# Mutating a minibinder against the RuvC surface

The binder covered a largely helical surface of RuvC, the Chlorobiaceae crossover junction endodeoxyribonuclease. This surface combined nonpolar and charged side chains with exposed backbone and an adjoining stretch of strand. Nothing here was measured: every structure and outcome was predicted.

Target sequence: MIVLGVDPGSLKTGYGVVQHHNGSFSVLAAGVIRLQAAWSHPERIGIICRELEQVIAEFQPERVALETAFLSHNVQAALKLGQVRGAVIGLVVRYALPIYEYAPREVKSAITGKGAATKEQVAFMVSRMLSLHTVPKPHDVTDALGIALCDILRGESRQSGVPPRTNSRRKSGTGGSWEQFVRQSPNVVVRS

Starting binder, a 64-residue minibinder: MFSEAQVEQIFLDSFREELGDRFPKYEAKLRKIVAEEVKPHAQFPPDEAISLVKHFVKFVVRFQ

Each variant was made from the best design so far, called the template, and compared with it. All mutations were in the binder, and residues numbered above 100 always belong to the target.

## 1. Position 52

Arginine in place of Leu52 left predicted affinity about unchanged. The leucine, in the binder's third helix, had rested against target Thr112 and Met125. Arginine instead paired with Glu120 and touched Phe124, but the binder shifted and lost hydrogen bonds to Gln121 and Ala110, perhaps cancelling the gain.

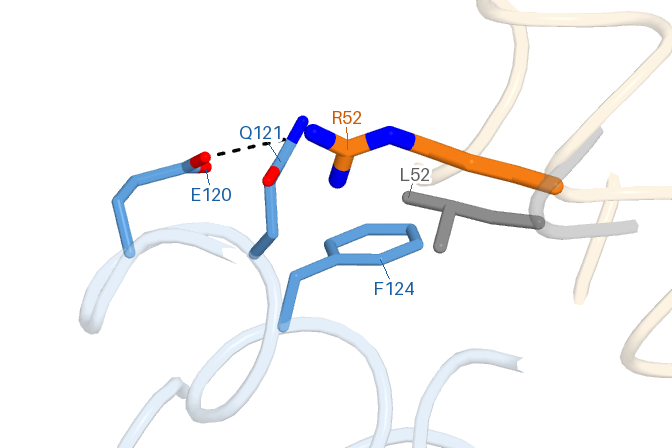
Arginine in place of Leu52 near target Glu120, Gln121 and Phe124, with the old side chain gray, the new one orange and target residues blue. Throughout, dashed lines are the polar contacts of just the one model drawn; the description keeps to bonds found in a majority of the models.

## 2. Positions 3, 37 and 40

Threonine in place of Ser3, lysine in place of Glu37 and leucine in place of Pro40 yielded a similar predicted grip. Position 3 made no lasting contact. The second helix gave up Glu37's salt bridge to target Arg128 and Pro40's contact with Phe124, though new contacts elsewhere with Arg128 and Trp178 may have compensated.

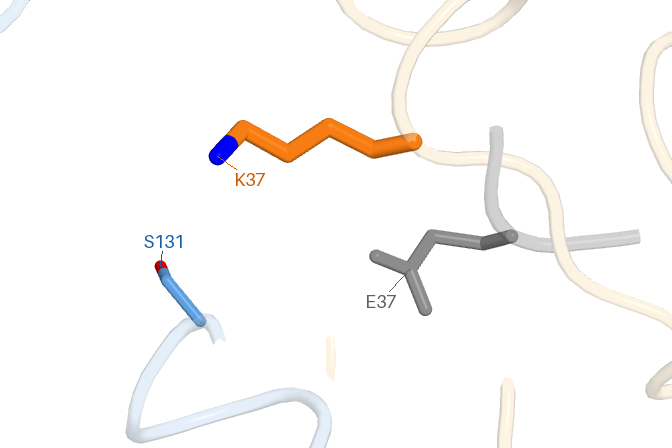
Lysine in place of Glu37, with target Ser131.

## 3. Positions 3, 46 and 62

Leucine in place of both Ser3 and Pro46, with lysine in place of Arg62, was predicted to hold the target about equally well. Neither leucine engaged it. Arg62, in the third helix, had bonded to target Leu153's backbone and paired with Glu156. Lysine kept the charge without those bonds, suggesting they were dispensable here.

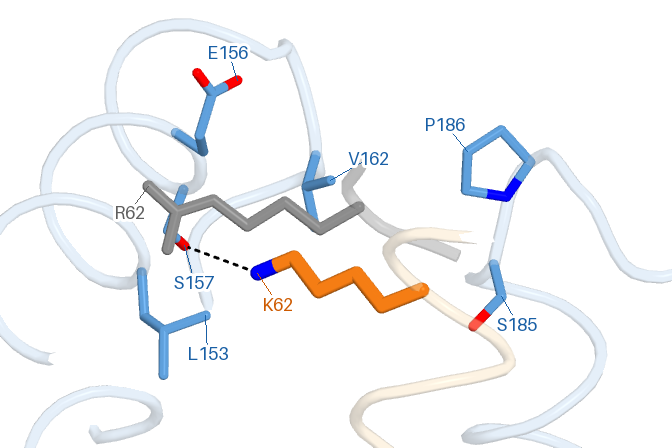
Lysine in place of Arg62, with target Leu153, Glu156 and Ser157.

## 4. Position 37

With phenylalanine in place of Glu37, computed binding stayed roughly level. The ring lay against target Arg128, replacing the salt bridge, which again appeared optional.

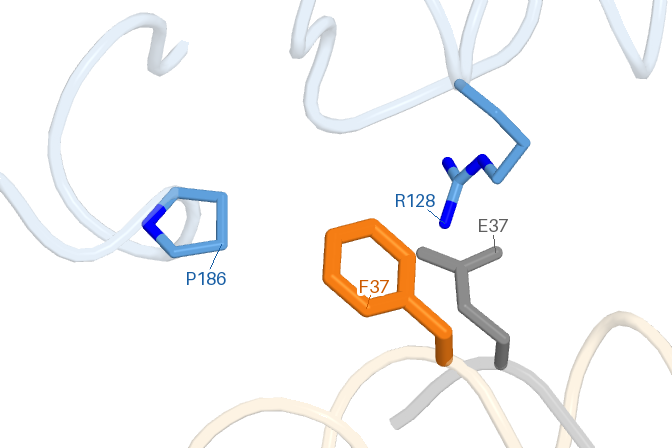
Phenylalanine in place of Glu37, with target Arg128 and Pro186.

## 5. Position 59

Isoleucine in place of Phe59 kept predicted affinity about the same. Both third-helix side chains met target Phe25, Met129 and Leu153, so this nonpolar patch apparently did not require a ring. The starting design remained the template.

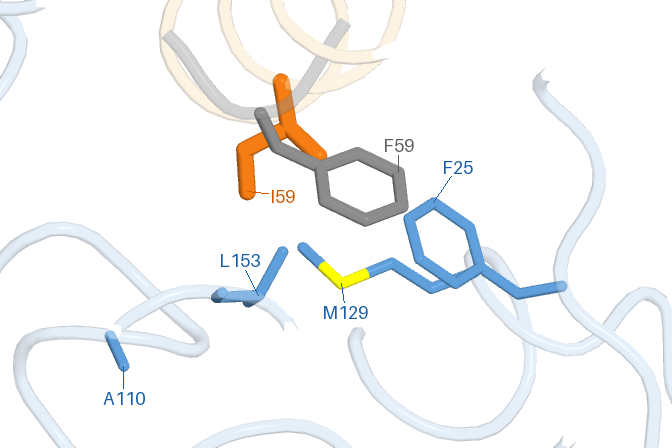
Isoleucine in place of Phe59, with target Phe25, Met129 and Leu153.

## 6. Positions 4, 12 and 15

Aspartate in place of Glu4, phenylalanine in place of Leu12 and tyrosine in place of Phe15 yielded a far firmer predicted grip. None of these first-helix positions consistently touched the target, before or after. The binder resettled, bringing its His41 against target Met125, but the contacts hardly explained so large a gain. All three mutations entered the template, with none individually credited.

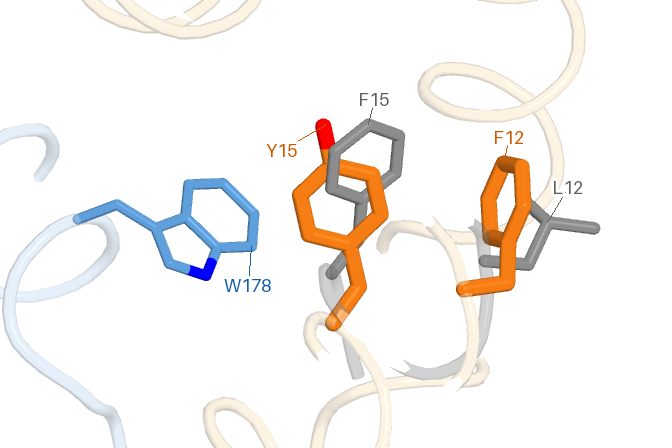
Phenylalanine in place of Leu12 and tyrosine in place of Phe15, with target Trp178.

## 7. Positions 17, 58 and 63

Phenylalanine in place of Glu17, asparagine in place of Lys58 and lysine in place of Phe63 made the binder worse at holding the target in the prediction. Positions 17 and 58 had little contact either way. Phe63, ending the third helix, had nestled among target His20, Phe25 and Leu153, whereas lysine reached only target Gly23 and Phe25. Losing that nonpolar cover was a plausible cause, though not isolated.

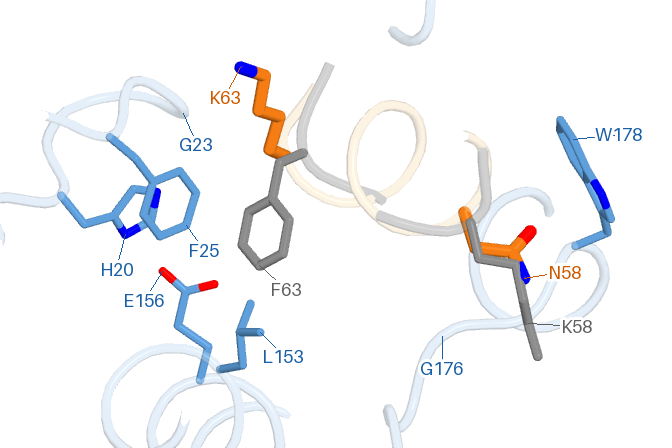
Lysine in place of Phe63 and asparagine in place of Lys58, with target His20, Phe25, Leu153 and Trp178.

## 8. Position 41

With phenylalanine in place of His41, predicted binding went up. From the second helix, histidine had touched target Phe124 and Met125; phenylalanine kept both and added Arg128. A larger, less polar ring probably suited these nonpolar neighbours and the arginine's flat face. This variant became the template.

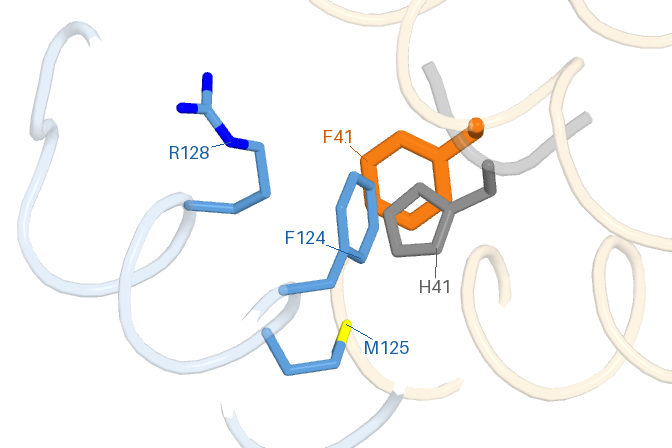
Phenylalanine in place of His41, with target Phe124, Met125 and Arg128.

## 9. Positions 52, 59 and 62

Asparagine in place of Leu52, isoleucine in place of Phe59 and phenylalanine in place of Arg62 sharply lowered predicted affinity. Position 52 lost target Thr112, and position 59 lost target Phe25. Phe62 lay against Glu156, unable to replace arginine's hydrogen bond to Leu153. Isoleucine had been tolerated alone on an earlier template, casting more suspicion on the other two.

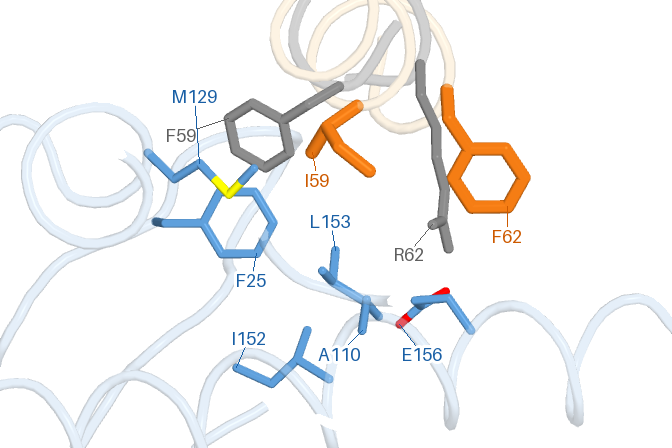
Isoleucine in place of Phe59 and phenylalanine in place of Arg62, with target Phe25, Met129, Leu153 and Glu156.

## 10. Positions 52, 56 and 62

Glutamate in place of Leu52, glycine in place of Phe56 and methionine in place of Arg62 yielded a much weaker predicted grip. The binder could not be placed reliably, so its new contacts were unknown. Phe56 had covered target Arg128 and Met129 from the third helix. Glycine removed that side chain and tends to destabilize helices, but any of the mutations could have contributed.

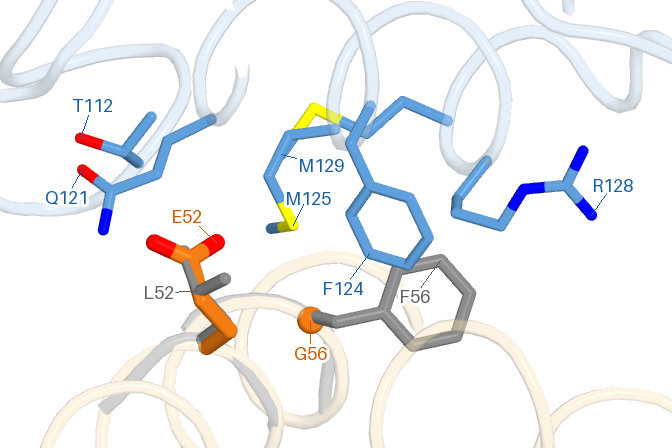
Glutamate in place of Leu52 and glycine in place of Phe56, laid onto the earlier pose, with target Thr112, Met125, Arg128 and Met129.

## 11. Position 62

Tyrosine in place of Arg62 was predicted to make the binder far worse at holding the target. The ring lay against target Val182 and Val188, and the bond to Leu153's backbone disappeared. Since lysine had been tolerated without that bond, positive charge near acidic Glu156, or a slender shape, may have mattered more.

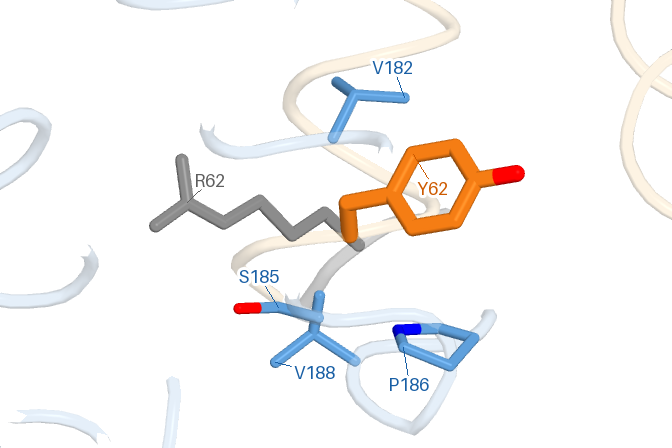
Tyrosine in place of Arg62, with target Val182 and Val188.

## 12. Position 56

With glutamine in place of Phe56, computed binding went down. The ring had lain against target Arg128 and Met129, which glutamine only grazed. A flexible polar side chain probably covered this patch poorly.

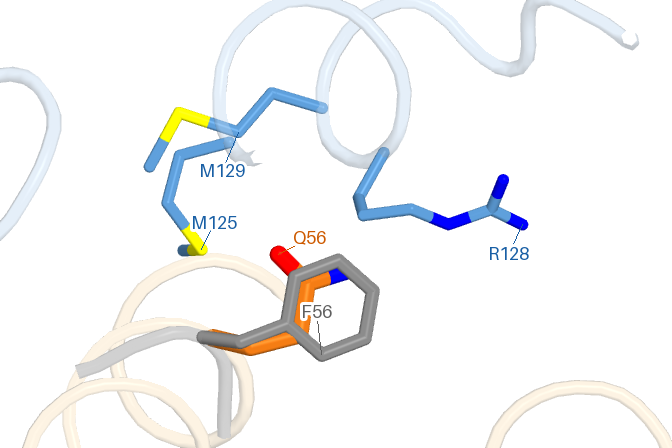
Glutamine in place of Phe56, with target Met125, Arg128 and Met129.

## 13. Positions 37, 40 and 52

Phenylalanine in place of Glu37, valine in place of Pro40 and glutamine in place of Leu52 greatly lowered predicted affinity. No trustworthy arrangement emerged to show what replaced the contacts with target Arg128, Phe124, Thr112 and Met125. Earlier tolerance at positions 37 and 40 pointed tentatively to position 52, although arginine had been accepted there.

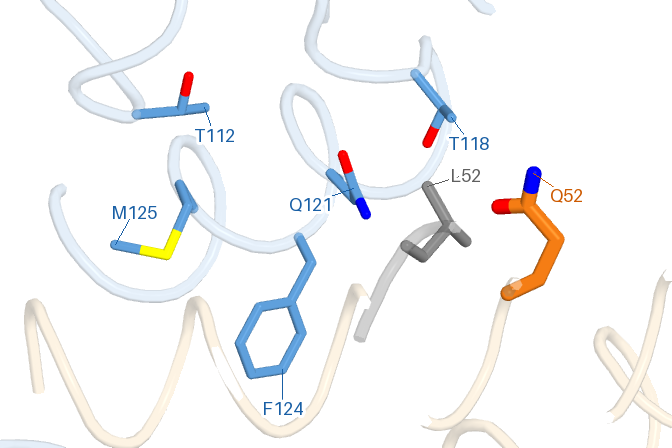
Glutamine in place of Leu52, with target Thr112, Phe124 and Met125.

## 14. Position 64

Leucine in place of Gln64 yielded a firmer predicted grip. The terminal glutamine had brushed target Trp178, while leucine made no lasting contact. As the binder shifted, Pro40 gained target Arg128 and Leu52 lost target Thr112, leaving no clear explanation. The mutation joined the template.

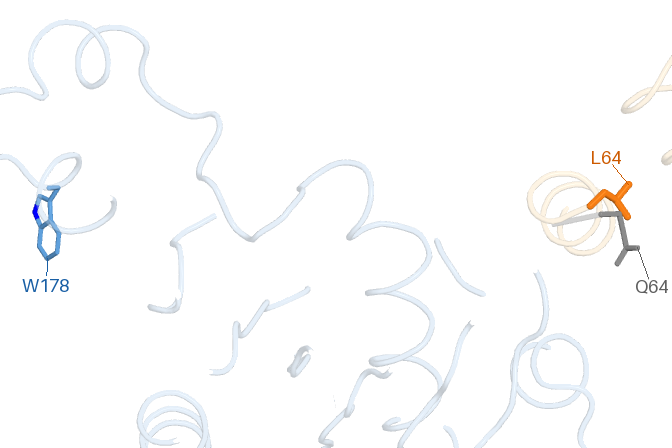
Leucine in place of Gln64, with target Trp178.

## 15. Position 43

Serine in place of Gln43 was predicted to make the binder no better or worse. This second-helix glutamine had only skimmed target Phe124, so serine's lack of contact probably cost little.

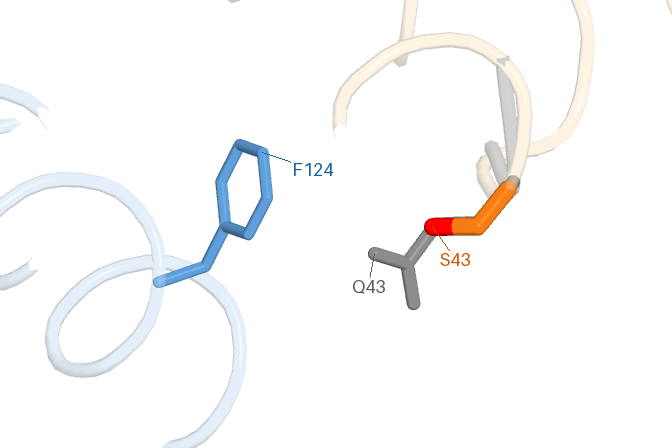
Serine in place of Gln43, with target Phe124.

## 16. Positions 37, 48 and 55

With glutamine in place of both Glu37 and Glu48, and leucine in place of His55, predicted binding fell steeply. Gln37 lost the salt bridge to target Arg128, while Gln48 gained a hydrogen bond to Gln121. In the third helix, leucine still touched target Thr112 and Met125 but could not make histidine's hydrogen bonds to the Ala110 and Ile111 backbone. Leaving those polar groups unpartnered was the likeliest cause, though untested alone.

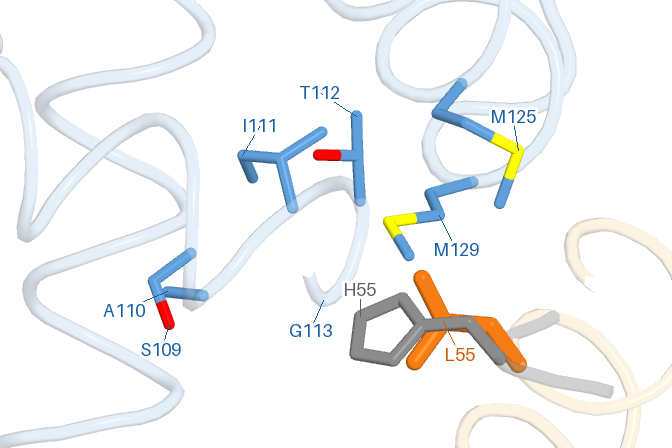
Leucine in place of His55, with target Ala110, Ile111, Thr112 and Met125.

## 17. Position 63

Tyrosine in place of Phe63 kept predicted affinity about unchanged. The ring retained target His20, Phe25 and Leu153, added target Gly23, and hydrogen-bonded to Glu156. That bond may merely have replaced bonds to water. The template was kept.

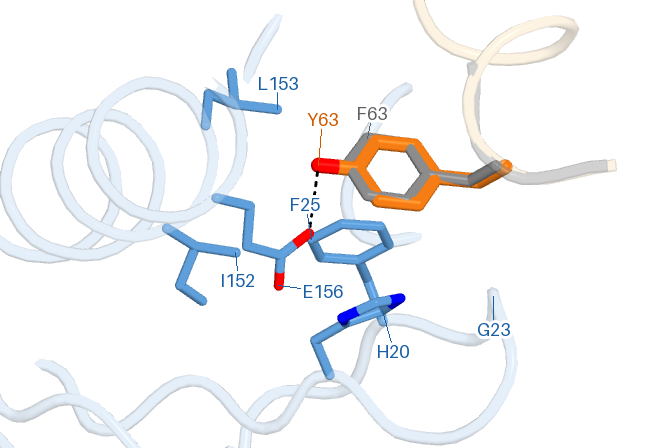
Tyrosine in place of Phe63, with target His20, Phe25, Leu153 and Glu156.

## 18. Position 41

Serine in place of Phe41 yielded a weaker predicted grip. Serine no longer reached target Phe124, Met125 or Arg128, and new contacts from binder Val38 and Phe44 apparently could not replace the ring.

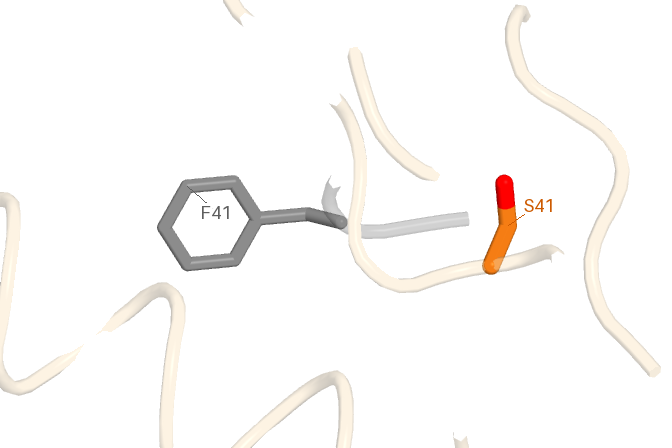
Serine in place of Phe41, with no target residue near enough to draw.

## The final design and the target's preferences

Variant 14 was the best overall, with a confidently modelled interface and far better predicted binding than the start. It carried Asp4, Phe12, Tyr15, Phe41 and Leu64.

Final binder: MFSDAQVEQIFFDSYREELGDRFPKYEAKLRKIVAEEVKPFAQFPPDEAISLVKHFVKFVVRFL

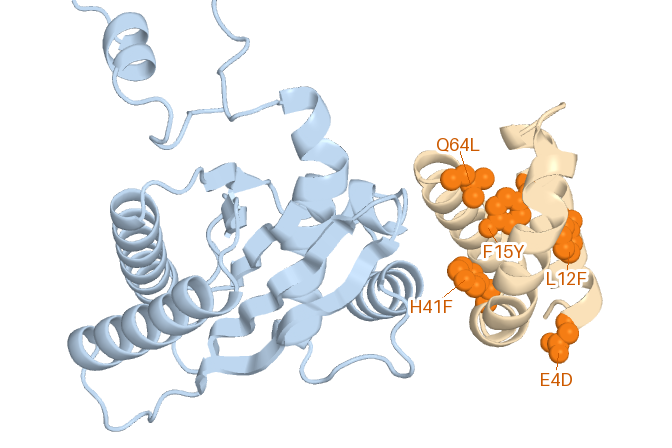
The final complex, with the target pale blue, the binder pale orange and side chains differing from the start as orange spheres.

The predictions favored nonpolar rings at binder positions 41 and 56, covering target Phe124, Met125, Arg128 and Met129. Over target Phe25 and Leu153, position 59 accepted phenylalanine or isoleucine, and position 63 phenylalanine or tyrosine. Position 62 appeared to suit a long, positive side chain near target Glu156. Less certainly, they favored keeping His55 against the target backbone, and leucine or arginine at 52. Positions 37 and 43 were forgiving, while the gains from the first helix and Leu64 remained unexplained.

The predictions argued against serine at 41, glutamine at 56 and tyrosine at 62. From combined mutations only, they also cautioned against lysine at 63, leucine at 55, and asparagine, glutamine or glutamate at 52.